User: How does this nanobody sit on its target, a CinA C-terminal domain-containing protein from Alphaproteobacteria?

Target: MPGASAYFLGGAVVYTRDARRVLMDISDEGMKGFRSSSEPYAKLLAEQMRSRFNCDWGLSETGAAGPTGNRYGDAAGHSCMAVAGPAAEVITLETGGNDRLANMQVFAATALKLLLRKLSE

Starting nanobody: EVQLVESGGGLVRAGGSLRLSCAASLRNSGLRIQIYGWFRQDPGKEREFVAAILSNDGDTSYPDSVKGRFTISKDNARNAVYLQMNNLKPEDTAVYYCAVLVLDGGSGLLLAYWGQGTQVTVSS

Backbone model:
């Protein structure tokens, strides 16, 4: 099929429960010992997406959009994001807010800007 | 689900200019372009990043090799991206590929789509 390739395939920002469940089911055995909303988990997701879709770059985000924090003690507005590829980085963001939609927009924008920065390195 | 059509390539003398265009056709109303980009490739070499622009706020990224000479721009209403290439050098000769990173709101996946490429040749 013209117009599609593996170069950026596999970047994921998981915003729906159905998409998260599909990704988690694919790698259940590999997920033991990790907790969501953490830097190690973000890194694992980015690397697994890159590997599973055989692409040059992987992008992930995992966090607590709100209005409440998560069971791990993270506040609402907490998120971890990772880029895997020729250049790699993992970061943690704290928005300080509890508005779920606002946080999801900031999480998405932050993850995409991380990818954009790593592409130019 | 996404088709990309590039245009604007050709033969130009060193020091000249070209403007590349790329239009994306999104076949599903749940698809949203997050990043538009341009890459280039010579035969036998790895594909090189040239420029990218975020669809939402227009932040751009360029490698040092083209910074100051190339400008990426977008038109979200047309799902289109452009690359203005000025002061072209023989080393800019390559096949240039348009790319988009698209969020599928139904599945939550972020997928890359590529055009077929357009040849740019810069003669000395």
């Amino acid at each position: 099929m013209p117009g599609a390739s593996a170069y950026f395939l596999g970047g994921a920002v998981v915003y729906t429960r159905d998409a998260r469940r599909v990704l988690m089911d694919i790698s259940d055995e590999g997920m033991k010992g990790f907790r969501s909303s953490s830097e190690p988990y973000a890194k694992l997701l980015a690397e697994q997406m890159r590997s599973r879709f055989n692409c040059d770059w992987g992008l992930s985000e995992t966090g607590a959009a709100g209005p409440t924090g998560n069971r791990y003690g993270d506040a609402a507005g907490h998120s971890c994001m990772a880029v895997a590829g020729p250049a790699a980085e993992v970061i943690t963001l704290e928005t300080g807010g509890n508005d779920r939609l606002a946080n999801m927009q900031v999480f998405a924008a932050t993850a995409l800007k991380l990818l954009l920065r790593k592409l130019s390195e | 689900e996404v088709q990309l059509v590039e245009s604007g390539g050709g033969l130009v003398r060193a020091g000249g200019s070209l403007r590349l265009s790329c239009a994306a056709s999104l076949r599903n109303s749940g698809l949203r372009i997050q990043i538009y980009g341009w890459f280039r490739q010579d035969p036998g070499k790895e594909r090189e990043f040239v420029a990218a622009i975020l669809s939402n706020d227009g932040d751009t990224s360029y490698p040092d090799s083209v910074k100051g000479r190339f400008t990426i721009s977008k038109d979200n209403a047309r799902n289109a991206v452009y690359l203005q290439m000025n002061n072209l050098k023989p080393e800019d000769t390559a096949v240039y590929y348009c790319a988009v990173l698209v969020l599928d709101g139904g599945s939550g996946l972020l997928l890359a789509y590529w055009g077929q490429g357009t040849q740019v040749t810069v003669s000395s």

Reply: All structures and outcomes here are computed, with no binder made or measured. Numbering runs sequentially along each chain, without an antibody scheme.

CDR1 and CDR2 rest against the target helix bearing Leu112, Lys113 and Leu116, with binder Asp57 and Asp59 forming salt bridges to that lysine. CDR3 and part of the framework meet the target's N-terminal stretch around Phe8.

User: The first round combines Leu101Phe, Gly105Phe and Tyr113Asn in CDR3. Leu101 lies against target Phe8, Gly105 has no stable partner, and Tyr113 grazes target Ala4. Do these mutations weaken binding?

Reply: No, predicted binding is about unchanged. The pose shifts and Phe101 meets target Leu9, while contacts gained and lost elsewhere may cancel. The start remains the parent sequence.

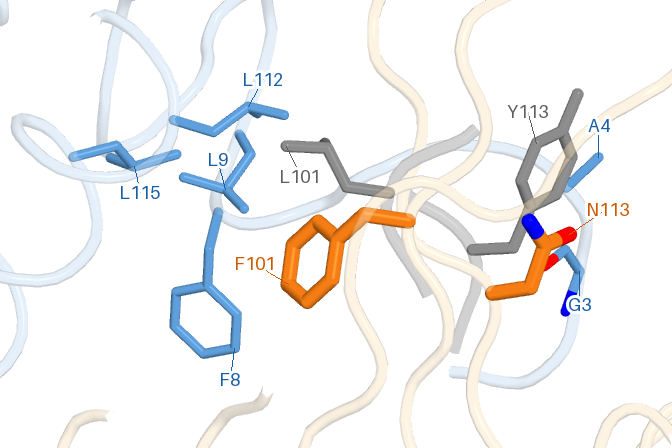
Leu101Phe and Tyr113Asn near target Ala4, Phe8 and Leu9, with old side chains gray, new ones orange and target residues blue. In every panel, a dashed line is a polar contact in that particular model; a bond that most other predictions lack is treated as absent in the text.

User: CDR3's Ala112 brushes target Ser5, Phe8 and Leu9. Is Ala112Ser worse than the parent sequence?

Reply: No, it's predicted to be better, and it is kept. Ser112 has no steady partner, but the binder shifts, bringing its Ala52 onto target Leu116 and its Leu109 onto target Phe53. The benefit may therefore be indirect.

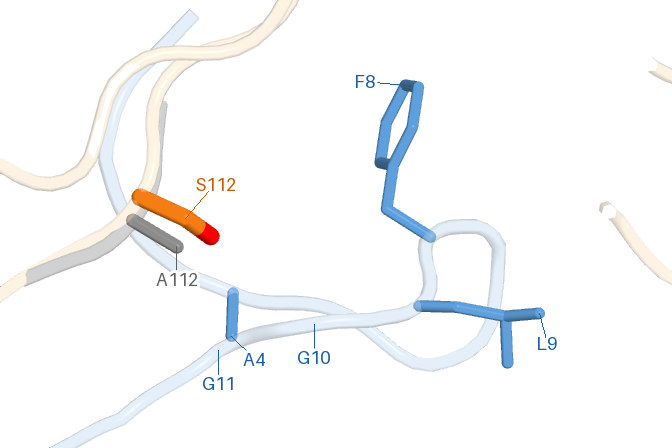
Ala112Ser near target Phe8 and Leu9.

User: CDR2's Ser61 touches target Leu116 and hydrogen-bonds to its backbone. Which way does Ser61Lys move binding?

Reply: Sharply downward, in the prediction. Lysine still touches Leu116, but the hydrogen bond disappears and the pose moves. A short hydroxyl side chain probably fits this close approach better.

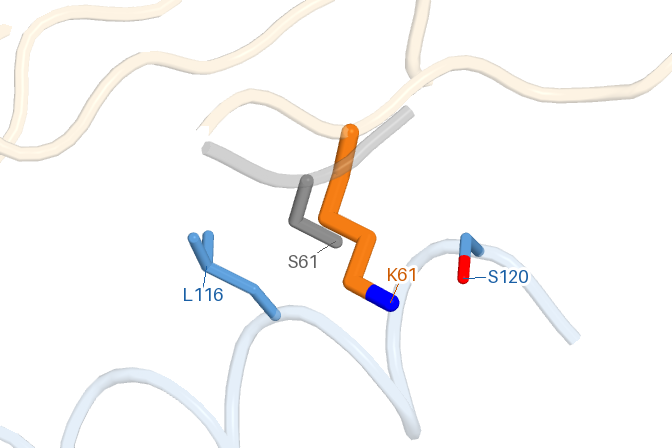
Ser61Lys near target Leu116 and Ser120.

User: CDR3's Gly108 has no lasting target contact. Can you tell me whether Gly108Phe damages the interface?

Reply: No, binding is expected to hold. The ring only skims target Gly11, Ala12 and Val13, apparently burying too little to help. Glycine stays.

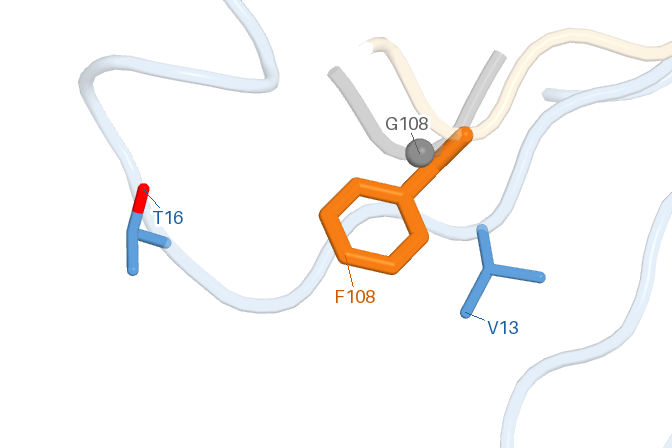
Gly108Phe near target Val13 and Thr16.

User: Binder Gln34 touches target Leu112, binder Leu54 touches target Leu112, Lys113 and Leu116, and binder Leu110 now grazes target Leu59 and Leu112. Do Gln34Phe, Leu54Tyr and Leu110Ile together weaken binding?

Reply: Yes, modelled binding is weaker. On the target, Phe34 keeps Leu112, Tyr54 trades Leu116 for Ala109, and Ile110 bonds to Gly11's backbone. The packing gained with Ala112Ser vanishes, which may contribute, but no single mutation can be blamed.

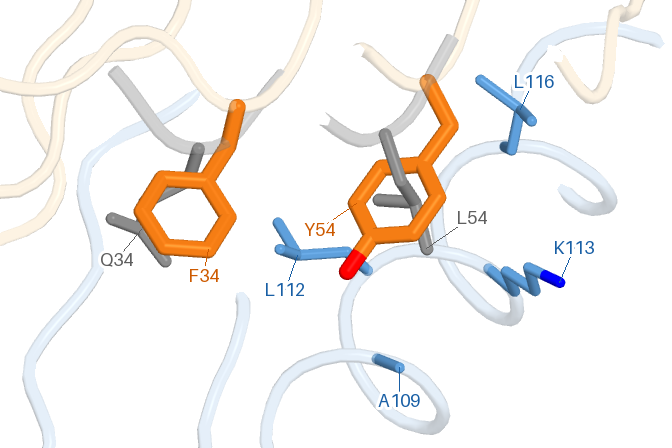
Leu54Tyr and Gln34Phe near target Ala109, Leu112, Lys113 and Leu116.

User: Is Leu110Tyr alone, replacing that loosely engaged CDR3 leucine, worse than the parent sequence?

Reply: No, it's computed to be better and carries forward. Tyr110 rests on target Gly11 and forms a backbone-to-backbone hydrogen bond with it, although binder Leu109 leaves target Phe53. Isoleucine also makes that bond, so tyrosine's added packing may be what helps.

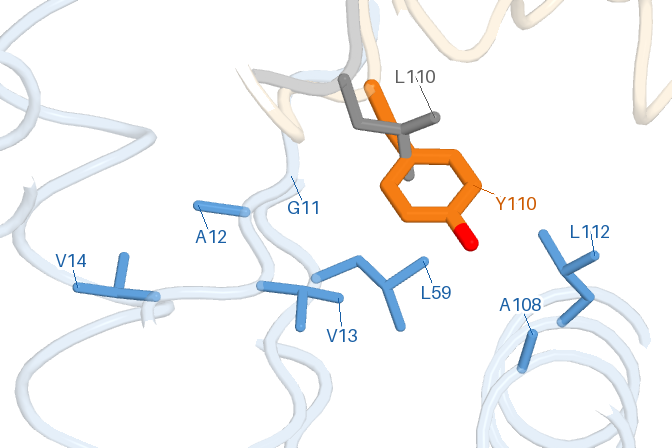
Leu110Tyr near target Gly11, Val13 and Leu59.

User: CDR2's Asp59 pairs with target Lys113. In which direction does Asp59Glu shift binding?

Reply: Neither, by prediction. Glutamate keeps the salt bridge and adds packing against the lysine, suggesting that charge matters more than length. Aspartate stays.

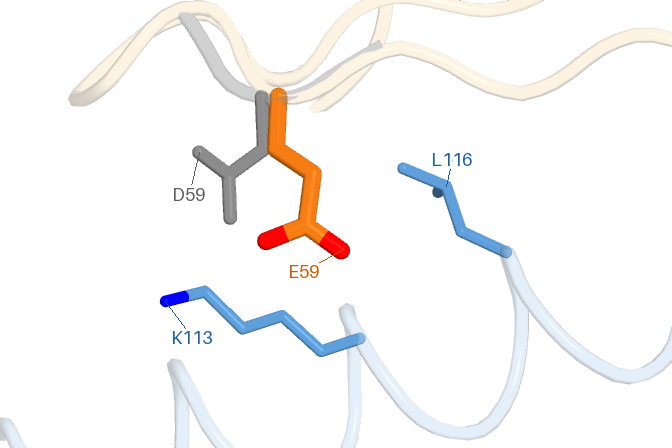
Asp59Glu near target Lys113 and Leu116.

User: CDR3's Leu109 now nestles against target Ala12 and Met49. Does Leu109Asn damage the interface?

Reply: Yes, predicted binding suffers badly. Asparagine finds no stable partner, and binder Leu111 loses target Tyr7. A polar amide is probably a poor match for this hydrophobic patch.

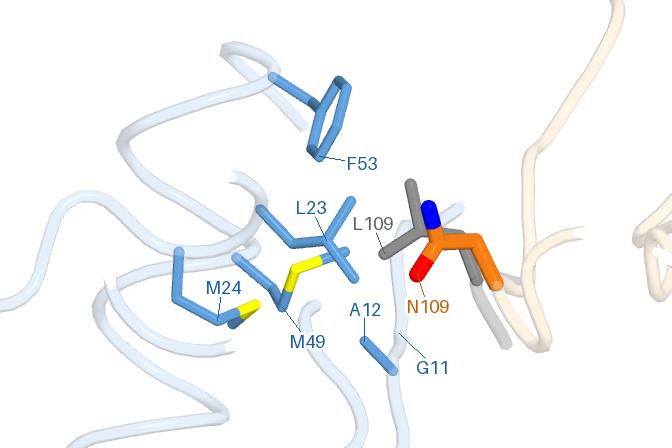
Leu109Asn near target Ala12, Leu23 and Met49.

User: CDR1's Ile35 touches target Leu112 and Leu116, while binder Asp59 and Ser61 hold target Lys113 and Leu116 respectively. Do Ile35Asn, Asp59Pro and Ser61Leu make a weaker binder?

Reply: Yes, far weaker in the prediction, with no reliable placement on the target. Removing a hydrophobic contact, a charge and a hydroxyl together plausibly undermines the hold on the helix, though their effects can't be separated.

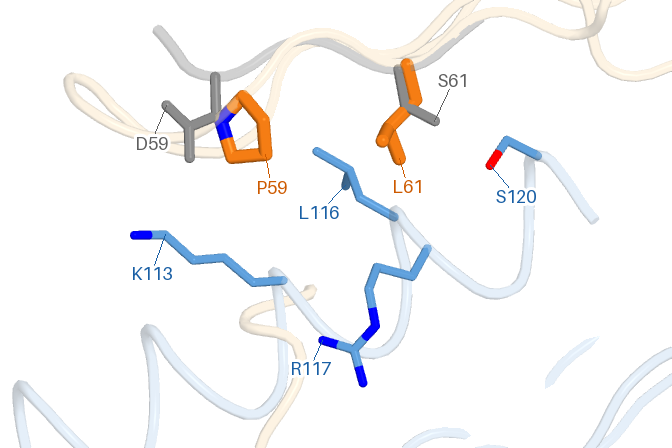
Ser61Leu and Asp59Pro, overlaid on the parent's pose, near target Lys113, Leu116 and Ser120.

User: Binder Ser112 now lies against target Phe8 and Leu9, hydrogen-bonding to both backbones. Is Ser112Pro worse than the parent sequence?

Reply: Yes, it's modelled as worse. Proline retains the packing but loses the hydrogen bonds, probably because it has neither a hydroxyl nor a backbone NH. Binder Tyr110 gains target Val13, while binder Leu111 loses target Tyr7.

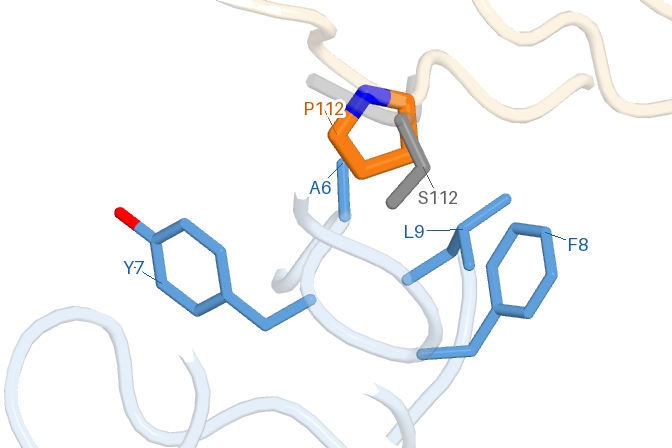
Ser112Pro near target Tyr7, Phe8 and Leu9.

User: CDR2's Leu54 sits against target Lys113 and Leu116. Which way does binding go with Leu54Trp?

Reply: Steeply downward, as computed. No dependable pose emerges, so contacts can't explain it, but the bulky indole may not fit against the helix.

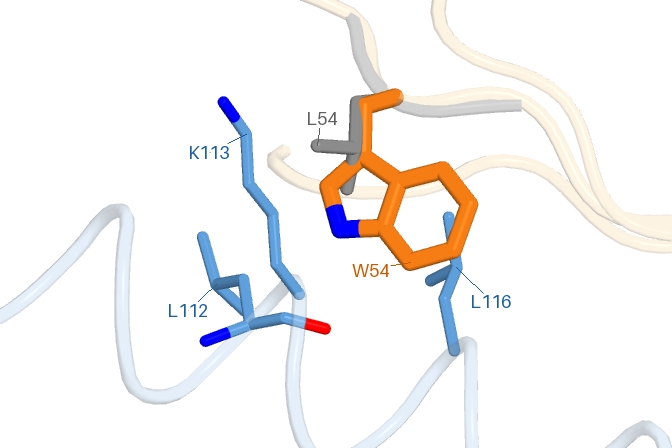
Leu54Trp, overlaid on the parent's pose, near target Leu112, Lys113 and Leu116.

User: Would Leu54Val, at that same helix contact, damage the interface?

Reply: Yes, binding is expected to suffer greatly. Valine only grazes target Leu116, and binder Leu111 loses target Tyr7. Taken with tryptophan and, less cleanly, tyrosine, this suggests that the site needs leucine's particular size and reach.

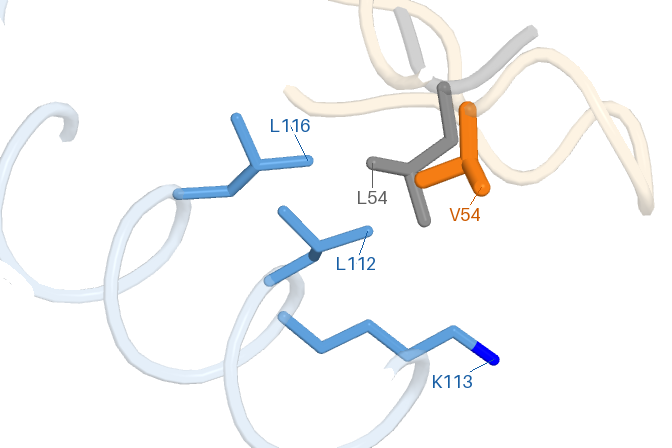
Leu54Val near target Leu112, Lys113 and Leu116.

User: This round combines Ile35Leu, Asn56Phe and Gly108Arg. Ile35 contacts target Leu112 and Leu116, CDR2's Asn56 has no steady partner, and Gly108 now skims target Gly11, Ala12 and Val13. Is binding weaker?

Reply: No, it's predicted to be stronger, and all three join the parent sequence. Phe56 settles on target Ala109 and Lys113. Leu35 lightly touches target Leu115, Leu116 and Leu119, Arg108 just reaches target Glu61 and Met104, and binder Tyr110 gains target Leu59. The new ring covering more helix is a plausible cause, but no variant isolates it.

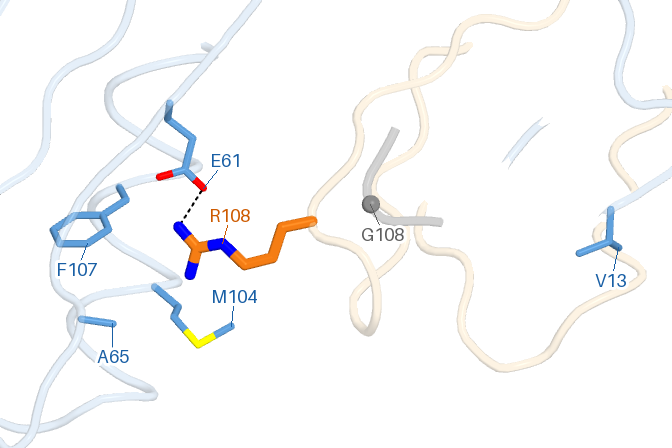
Gly108Arg near target Glu61 and Met104.

User: Binder Asp59 now touches target Leu116 as well as pairing with Lys113. Is Asp59Glu worse than this parent sequence?

Reply: No, their predictions are comparable. Both contacts persist, again suggesting that either acid serves. The mutation isn't kept.

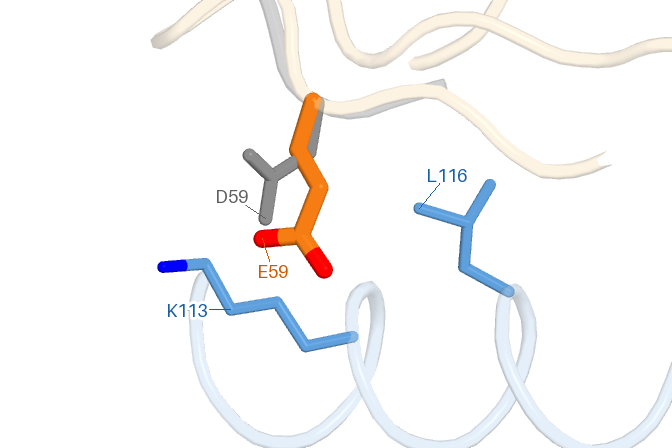
Asp59Glu beside target Lys113 and Leu116.

User: CDR2's Thr60 only brushes target Leu116. Which way does Thr60Ser move binding?

Reply: There is no clear predicted change. Serine makes the same light contact, so threonine's methyl group probably contributes little. Threonine stays.

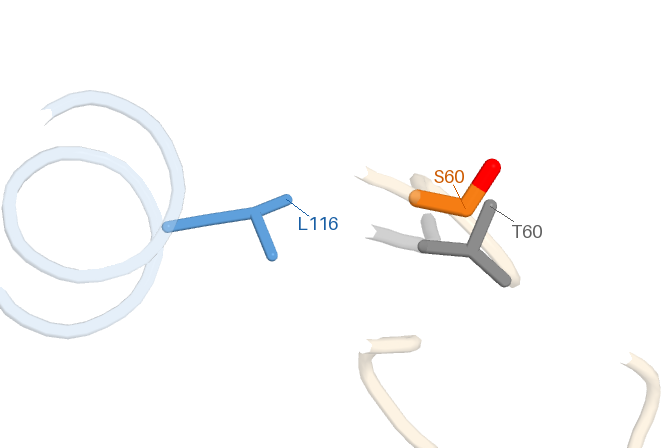
Thr60Ser near target Leu116.

User: Which design comes out best overall?

Reply: The one carrying Ile35Leu, Asn56Phe, Gly108Arg, Leu110Tyr and Ala112Ser. It is predicted to bind far better than the start, with moderate confidence in its modelled interface.

Final nanobody: EVQLVESGGGLVRAGGSLRLSCAASLRNSGLRIQLYGWFRQDPGKEREFVAAILSFDGDTSYPDSVKGRFTISKDNARNAVYLQMNNLKPEDTAVYYCAVLVLDGGSRLYLSYWGQGTQVTVSS

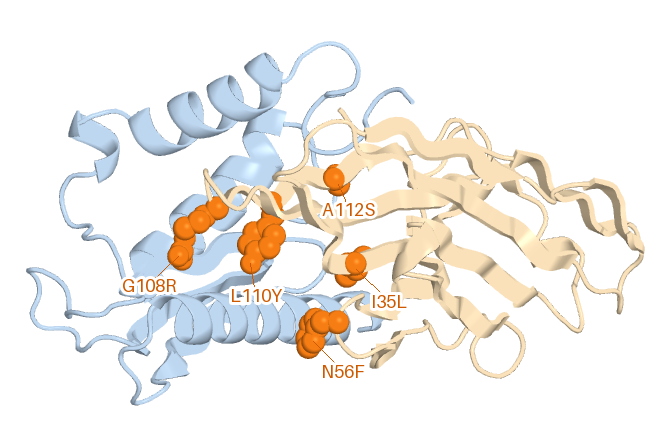
The final complex, with the target pale blue, the binder pale orange and side chains that differ from the start as orange spheres.

User: What does this target want from a binder?

Reply: The predictions favor a close fit to the target helix from Ala109 to Ser120. On the binder, that means leucine at 54, a small hydrogen-bonding serine at 61, and acids at 57 and 59 facing target Lys113, with either acid accepted at 59. Binder Gln34, Phe49 and Phe56 add packing along the helix, though their individual worth is unresolved.

In CDR3, they favor hydrophobic leucine at 109 against target Met49, tyrosine at 110 against target Leu59, and serine at 112, which can hydrogen-bond to the target backbone. Binder positions 60 and 108 appear more tolerant.

They argue against enlarging or shortening binder Leu54, putting a long side chain at 61, making 109 polar, or placing proline at 112.